# Mutating a minibinder against a bacterial ferredoxin

The target, a bacterial ferredoxin: MKVWIDQDLCTGDGLCEEIAPDVFTLLDDGLAYVRDKGKTLSDPGGVEGLAVVPAGQEDGTIESAEECPGECIFIEVD

The starting 71-residue minibinder: GHPFNIIKSESAEAVREALAEYKKWKKAGGSDEELRRRVIEILEEQYEIALRNGDENAARFIARMLAEVLN

Predicted complex (target, then binder):
């Protein structure tokens, strides 16, 4: 399972960080970014900031995508 | 929730391509008819790829963008 965020759609609500803080974080720009192996993928974010979801975090990642007000979280499944 | 944002890996490039072209159209303000026509063609192509993959979520996401461009 892989995940990325479209910052142009992001509302900055912070719900994804609240639900899955190991996968998502907000930065000083007020937008959400994905984390890959503890590194925030913000240079750039978006489709280029594609992270592998850690084992055991899949349900939280899906919940974050479903609850996202901006619909900015995209999940790729094999 | 929104099932549209959970897609197959084999549809990922089609979704990314469609989104990139849609954003070009949105950024241009919608007044460039040649750009609009090209964006429609690209979105239709990516929509067909998603359908060929059997990825209803990817197809619906691309169709939503296409509908906005068509008005």
């Amino acid at each position: 399972m892989k995940v990325w965020i479209d910052q142009d759609l992001c509302t900055g609500d912070g719900l994804c960080e609240e639900i899955a803080p190991d996968v998502f974080t907000l930065l000083d720009d007020g937008l959400a970014y994905v984390r890959d192996k503890g590194k925030t993928l913000s240079d750039p974010g978006g489709v280029e900031g594609l992270a592998v979801v850690p084992a055991g975090q899949e349900d939280g990642t899906i919940e974050s995508a479903e609850e996202c007000p901006g619909e900015c979280i995209f999940i790729e499944v094999d | 929730g929104h099932p549209f944002n959970i897609i197959k890996s084999e549809s990922a490039e089609a979704v990314r391509e469609a989104l990139a072209e849609y954003k070009k159209w949105k950024k241009a303000g919608g007044s460039d008819e040649e750009l609009r026509r090209r964006v429609i063609e690209i979105l239709e192509e990516q929509y067909e790829i998603a359908l060929r993959n059997g990825d209803e979520n990817a197809a619906r996401f691309i169709a939503r963008m296409l509908a906005e461009v068509l008005n």

The site combined a stretch of target strand, Ile73 to Val77, with a nonpolar patch formed by Trp4, Val47 and Phe74. Acidic residues bordered it, including Asp6, Asp8, Glu71, Glu76 and Asp78. The binder paired its backbone with that strand and laid its first helix across the patch.

All structures and all judgments of binding were computed, not measured. Each round mutated the best design so far, called the parent.

## Round 1: H2P + L19Y

The H2P + L19Y variant was predicted to bind about as well as the starting design, which remained the parent. Binder Tyr19 kept leucine's contact with target Trp4, reached Val47 and hydrogen-bonded to Asp6. Meanwhile, binder Pro2 gave up histidine's marginal contacts, and Arg64 lost its salt bridge to target Glu71. Gains and losses may have cancelled.

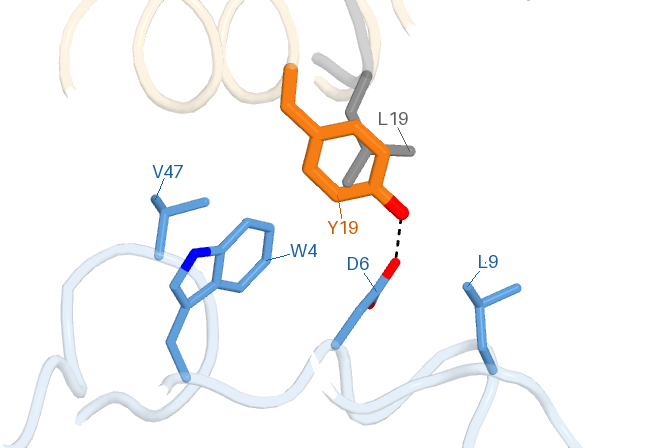
L19Y near target Trp4, Asp6, Leu9 and Val47, with the old side chain gray, the new one orange and target residues blue. Only one of the repeated predictions is pictured each time, with dashes for its possible hydrogen bonds; a bond that most other predictions lack is treated as absent in the text.

## Round 2: F4Y

Introducing F4Y left predicted affinity essentially unchanged, and it was dropped. Neither ring at this binder loop position touched the target steadily, so the added hydroxyl apparently had no partner.

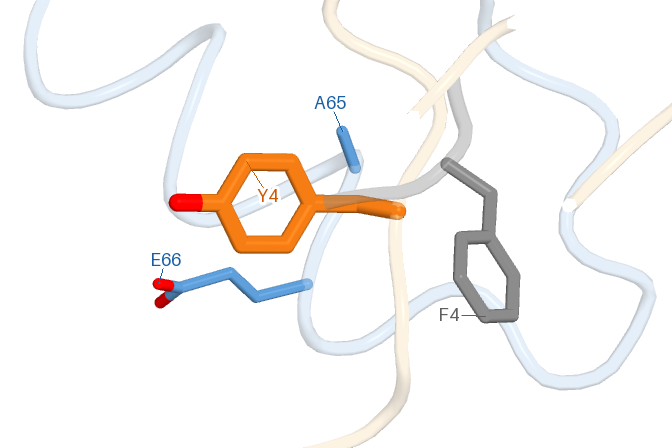
F4Y near target Ala65 and Glu66, with the old binder laid onto the new pose.

## Round 3: F61L

F61L appeared neutral for modelled binding and was not kept. Leucine in the binder's third helix rested against target Phe74 as phenylalanine had, suggesting that this contact did not require a second aromatic ring.

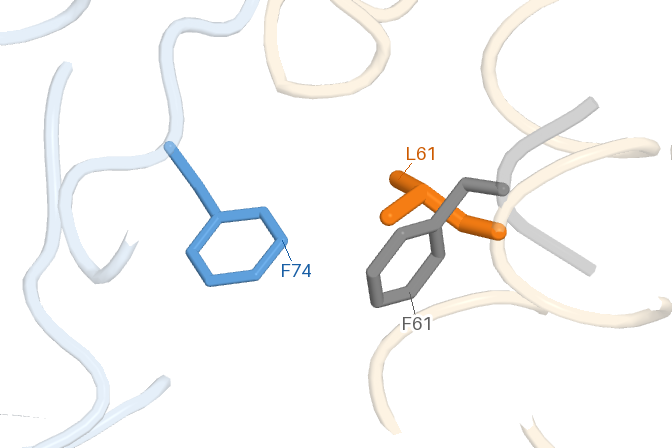
F61L beside target Phe74.

## Round 4: H2P + K8M + F61L

With H2P + K8M + F61L, predicted binding rose, and the variant became the parent. Binder Pro2 made no steady contact, Met8 grazed target Val77 as lysine had, and Leu61 still met target Phe74. These contacts did not explain the gain. F61L alone had been neutral, and the other two mutations were never isolated.

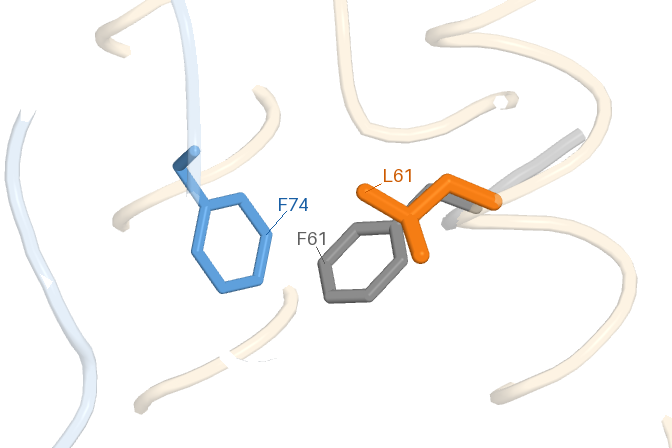
F61L and target Phe74 in the triple mutant.

## Round 5: R16L + L19N + R64M

R16L + L19N + R64M was expected to compromise binding severely and was discarded. The complex could not be modelled reliably. In the parent, binder Arg16 and Arg64 formed salt bridges with target Glu76 and Glu71, while Leu19 lay against Trp4 and Phe74. Removing two positive charges opposite an acidic surface was a plausible cause, though the mutations could not be separated.

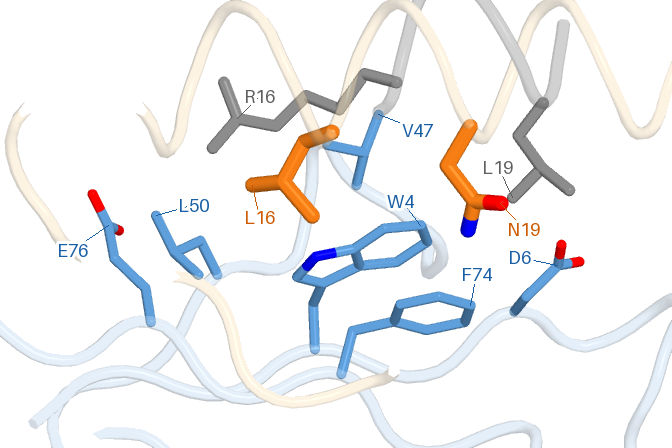
R16L and L19N with target Trp4, Asp6, Val47, Leu50, Phe74 and Glu76.

## Round 6: N5D + L61A

For the binder carrying N5D + L61A, modelled association was strongly disfavored, and the parent stood. No dependable binding geometry emerged. Binder Asn5 had hydrogen-bonded to the backbone of target Ile73, whereas aspartate lacks a side-chain donor and brings negative charge. Alanine at binder position 61 was also probably too short to reach target Phe74. Either could have contributed.

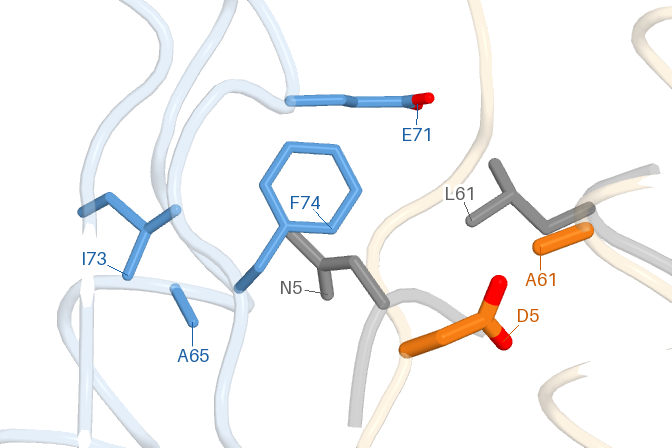
N5D and L61A with target Ala65, Glu71, Ile73 and Phe74.

## Round 7: I7L + L19I + K23G

The I7L + L19I + K23G variant was predicted to be a far weaker binder and was set aside. Binder Ile19 preserved leucine's contacts, but Leu7 no longer leaned on target Glu76, and Gly23 forfeited lysine's salt bridges to Asp6 and Asp8. Binder Ser9 also lost hydrogen bonds to target Val77 and Asp78. The damage may have been cumulative.

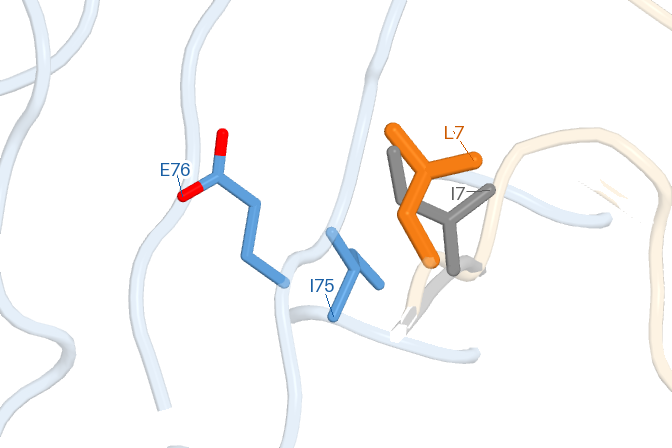
I7L beside target Ile75 and Glu76.

## Round 8: L19Y

Introducing L19Y increased predicted affinity, and it was carried forward. Binder Tyr19 retained target Trp4 and Phe74 while adding contacts with Val47 and Asp6, including a hydrogen bond to the latter. Binder Arg16 now touched target Trp4, although Ile7 slipped off Glu76. Tyrosine seemed to suit a nonpolar patch with an acidic rim, but the neutral first round suggested that its benefit depended on context.

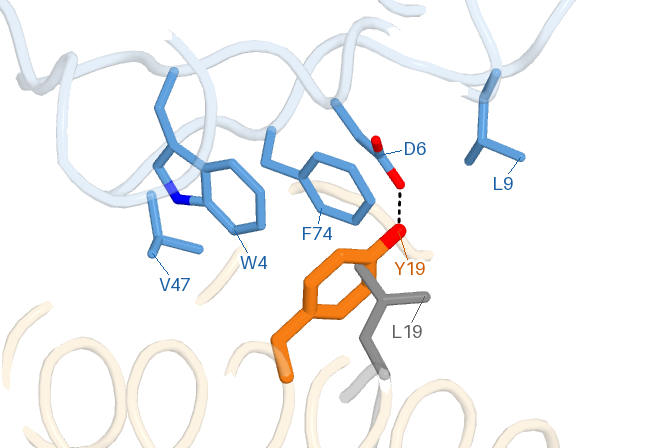
L19Y with target Trp4, Asp6, Leu9, Val47 and Phe74.

## Round 9: I7F + Y19H + A20P

I7F + Y19H + A20P amounted to a loss for modelled binding and was rejected. Binder Phe7 and Pro20 reached target Phe74 and Val47 respectively, and His19 kept the Asp6 hydrogen bond but released Val47. Binder Lys27 gained a salt bridge to target Asp8, while Asn5 lost Ile73 and Leu61 lost Phe74. Proline may have distorted the first helix, though its effect was not isolated.

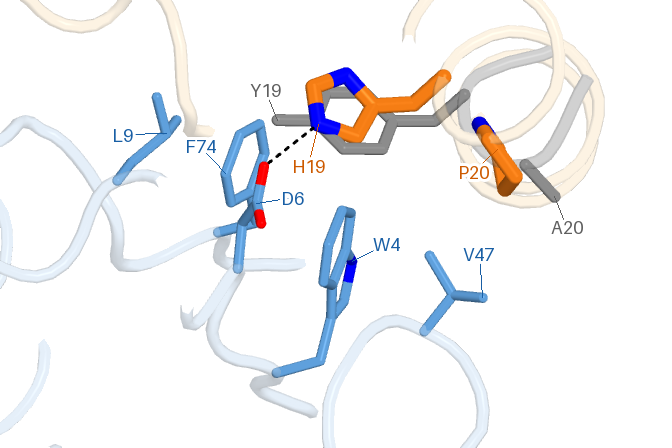
Y19H and A20P with target Trp4, Asp6, Leu9, Val47 and Phe74.

## Round 10: N5M + S9M + R16I

With N5M + S9M + R16I, predicted binding fell sharply, and the parent was retained. The binder's placement became uncertain. Its Asn5 had hydrogen-bonded to the backbone of target Glu71 and Ile73, Ser9 to Val77 and Asp78, and Arg16 had paired with Glu76. The nonpolar replacements could supply none of this side-chain chemistry, which probably explained the decline.

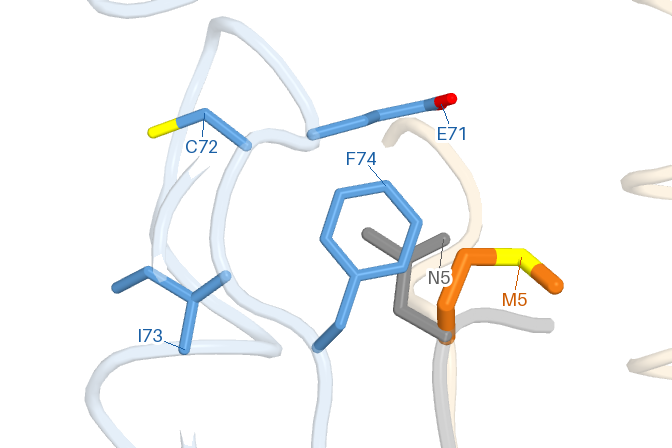
N5M with target Glu71, Cys72, Ile73 and Phe74.

## Round 11: A12G

A12G was expected to improve binding and entered the parent. Binder Ala12 had pressed against target Glu76, which glycine only brushed. Binder Ile7 regained contact with that glutamate, while Ile6 lost target Val77. Removing a methyl group may have let the surfaces settle together more comfortably.

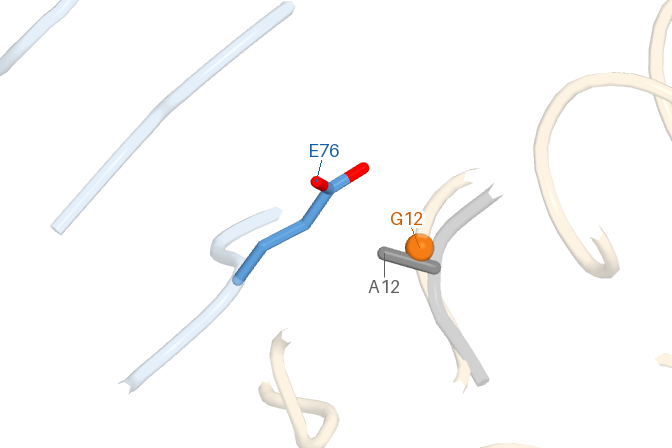
A12G beside target Glu76.

## Round 12: E34A + N71Q

For the binder carrying E34A + N71Q, modelled association was favored, and both mutations were kept. Neither position touched the target steadily before or after, so contacts offered no explanation. Removing a negative charge might have eased repulsion from the acidic target, but neither mutation was tried alone.

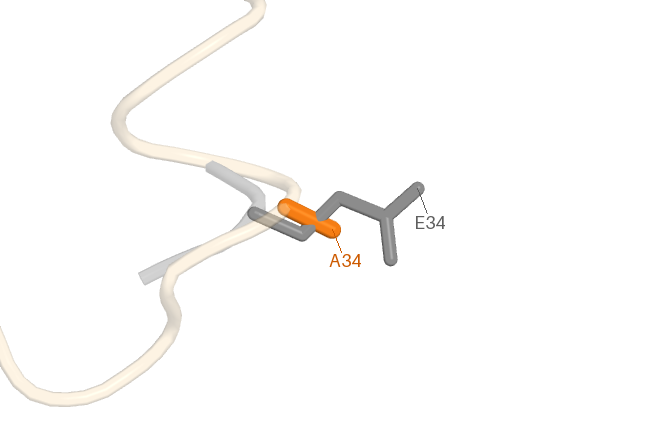
E34A, with no target residue close enough to be drawn.

## Round 13: Y19F

The Y19F variant was predicted to be neither stronger nor weaker, so tyrosine stayed. Binder Phe19 held target Trp4 and Phe74 but lost Val47 and Asp6. Binder Arg16 also left target Leu50, and Lys23 stopped packing against Asp8. The tyrosine's hydrogen bond was apparently dispensable.

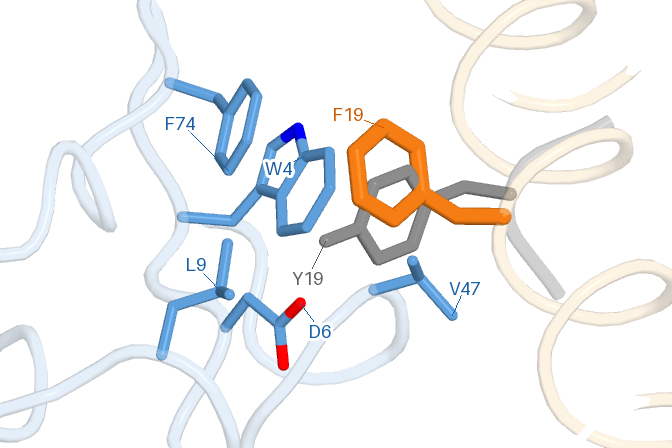
Y19F with target Trp4, Asp6, Leu9, Val47 and Phe74.

## Round 14: Y19N

Introducing Y19N made no clear difference to predicted affinity, and it was not adopted. Binder Asn19 touched target Trp4 and Val47 and hydrogen-bonded to Asp6, without reaching Phe74. A ring thus seemed optional too. This tolerance pointed toward the arginine mutations in round 5, although that parent was different.

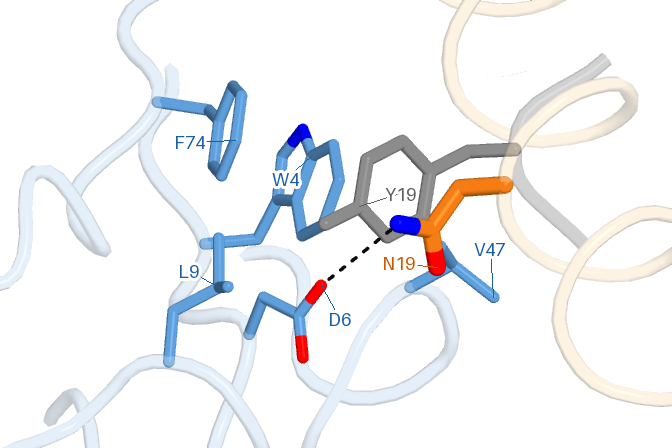
Y19N with target Trp4, Asp6, Leu9, Val47 and Phe74.

## Round 15: N5H

N5H registered as a loss for modelled binding and was discarded. Binder His5 maintained backbone pairing with target Ile75 and contact with Phe74, but lost asparagine's hydrogen bonds to the backbone of Glu71 and Ile73. Binder Ile6 regained target Val77, evidently without compensating. The compact amide probably fitted these backbone groups better than a ring could.

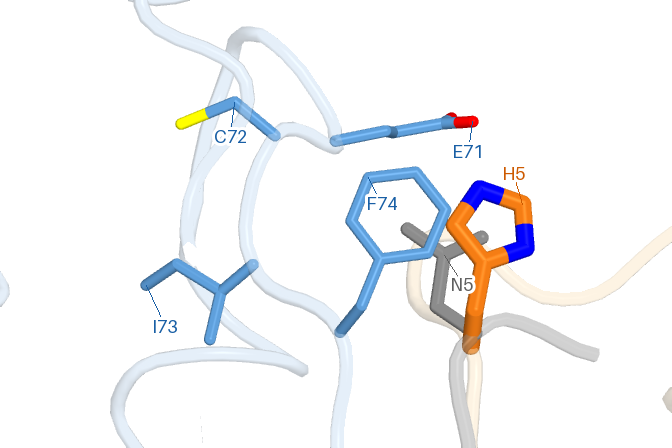
N5H with target Glu71, Cys72, Ile73 and Phe74.

## Round 16: I6M + Y19H + A20Y

With I6M + Y19H + A20Y, predicted binding held steady, and the parent stood. Binder Met6 added target Ile62 and Val77 to its Ile75 contact, and Tyr20 settled against Val47. Binder His19 kept its hydrogen bond to target Asp6 but lost Phe74, and Asn5 lost its bond to Ile73. The added packing may merely have offset these losses.

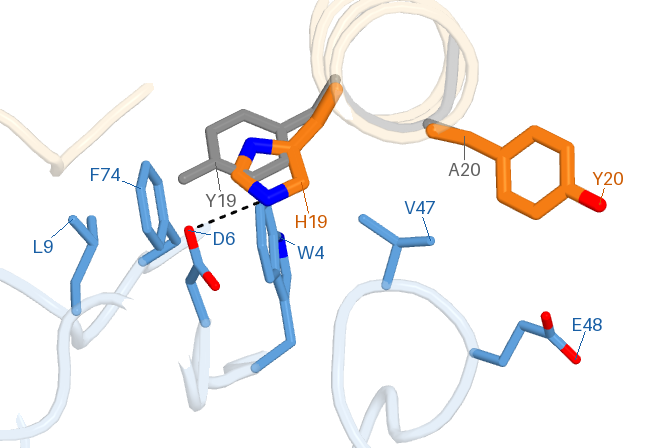
Y19H and A20Y with target Trp4, Asp6, Leu9, Val47, Glu48 and Phe74.

## Round 17: I7L

I7L was expected to weaken binding and was dropped. Binder Leu7 preserved backbone pairing with target Ile75 and Val77 but, as in round 7, lost contact with Glu76. A salt bridge from binder Lys27 to target Asp8 did not rescue it. Isoleucine's β-branched shape, which favors strands, may have mattered as much as the lost contact.

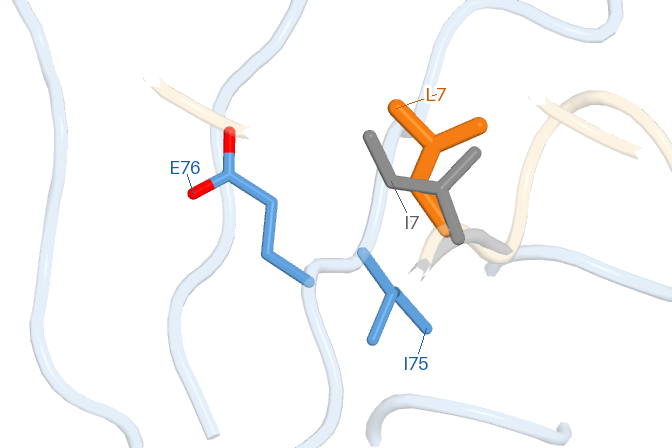
I7L beside target Ile75 and Glu76.

## Round 18: Y19M

For the binder carrying Y19M, modelled association was on par with the parent, which was retained. Binder Met19 covered target Trp4 and Val47 while giving up Phe74 and Asp6, and Lys23 no longer packed against Asp8. Contact with Trp4, common to every variant here with a usable model, may have been what counted.

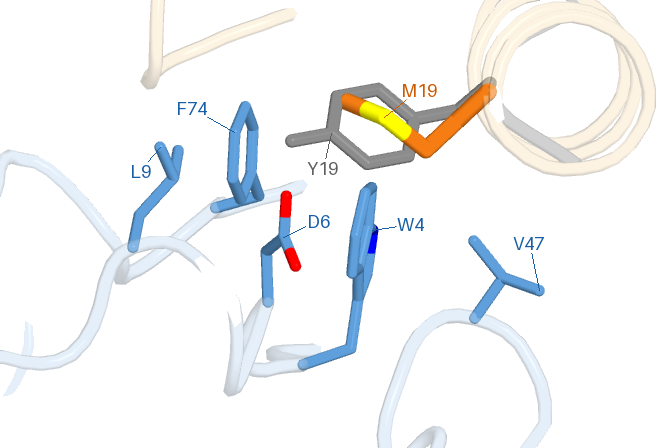
Y19M with target Trp4, Asp6, Leu9, Val47 and Phe74.

## The final design

The best design overall came from round 12: GPPFNIIMSESGEAVREAYAEYKKWKKAGGSDEALRRRVIEILEEQYEIALRNGDENAARLIARMLAEVLQ

It carried H2P + K8M + A12G + L19Y + E34A + F61L + N71Q. Its interface was modelled with confidence, and it was predicted to bind far better than the starting design.

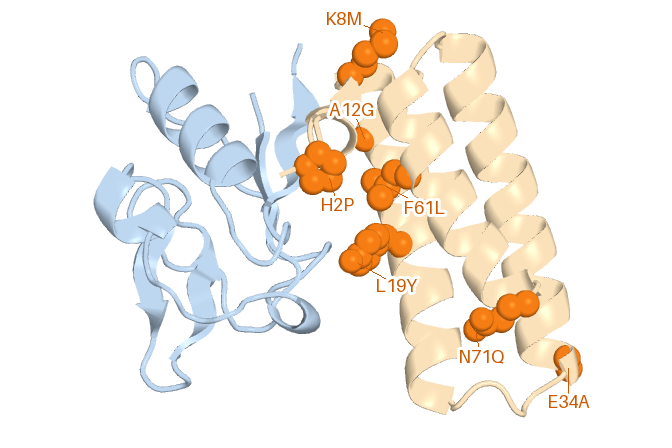
The final complex, with the target pale blue, the binder pale orange and side chains that differ from the start as orange spheres.

## What the target wants

The predictions favored backbone pairing of binder residues 5, 7 and 9 with target Ile75 and Val77. The clearest side-chain preferences were binder Asn5, for hydrogen bonds to the target backbone, and β-branched Ile7. Glycine was preferred to alanine at binder position 12, opposite target Glu76.

Over the nonpolar patch, binder position 19 touched target Trp4. Tyrosine improved on leucine, yet phenylalanine, asparagine and methionine later served about equally. At binder position 61, either leucine or phenylalanine covered target Phe74.

Around the acidic rim, the models favored keeping binder Arg16 for target Glu76, Lys23 for Asp6 and Asp8, and Ser9 for Asp78, although these were only ever mutated in combinations. The changes to avoid were histidine at position 5, leucine at position 7, probably proline within the first helix, and above all combinations that stripped away the binder's positive charges or hydrogen-bond donors at the interface.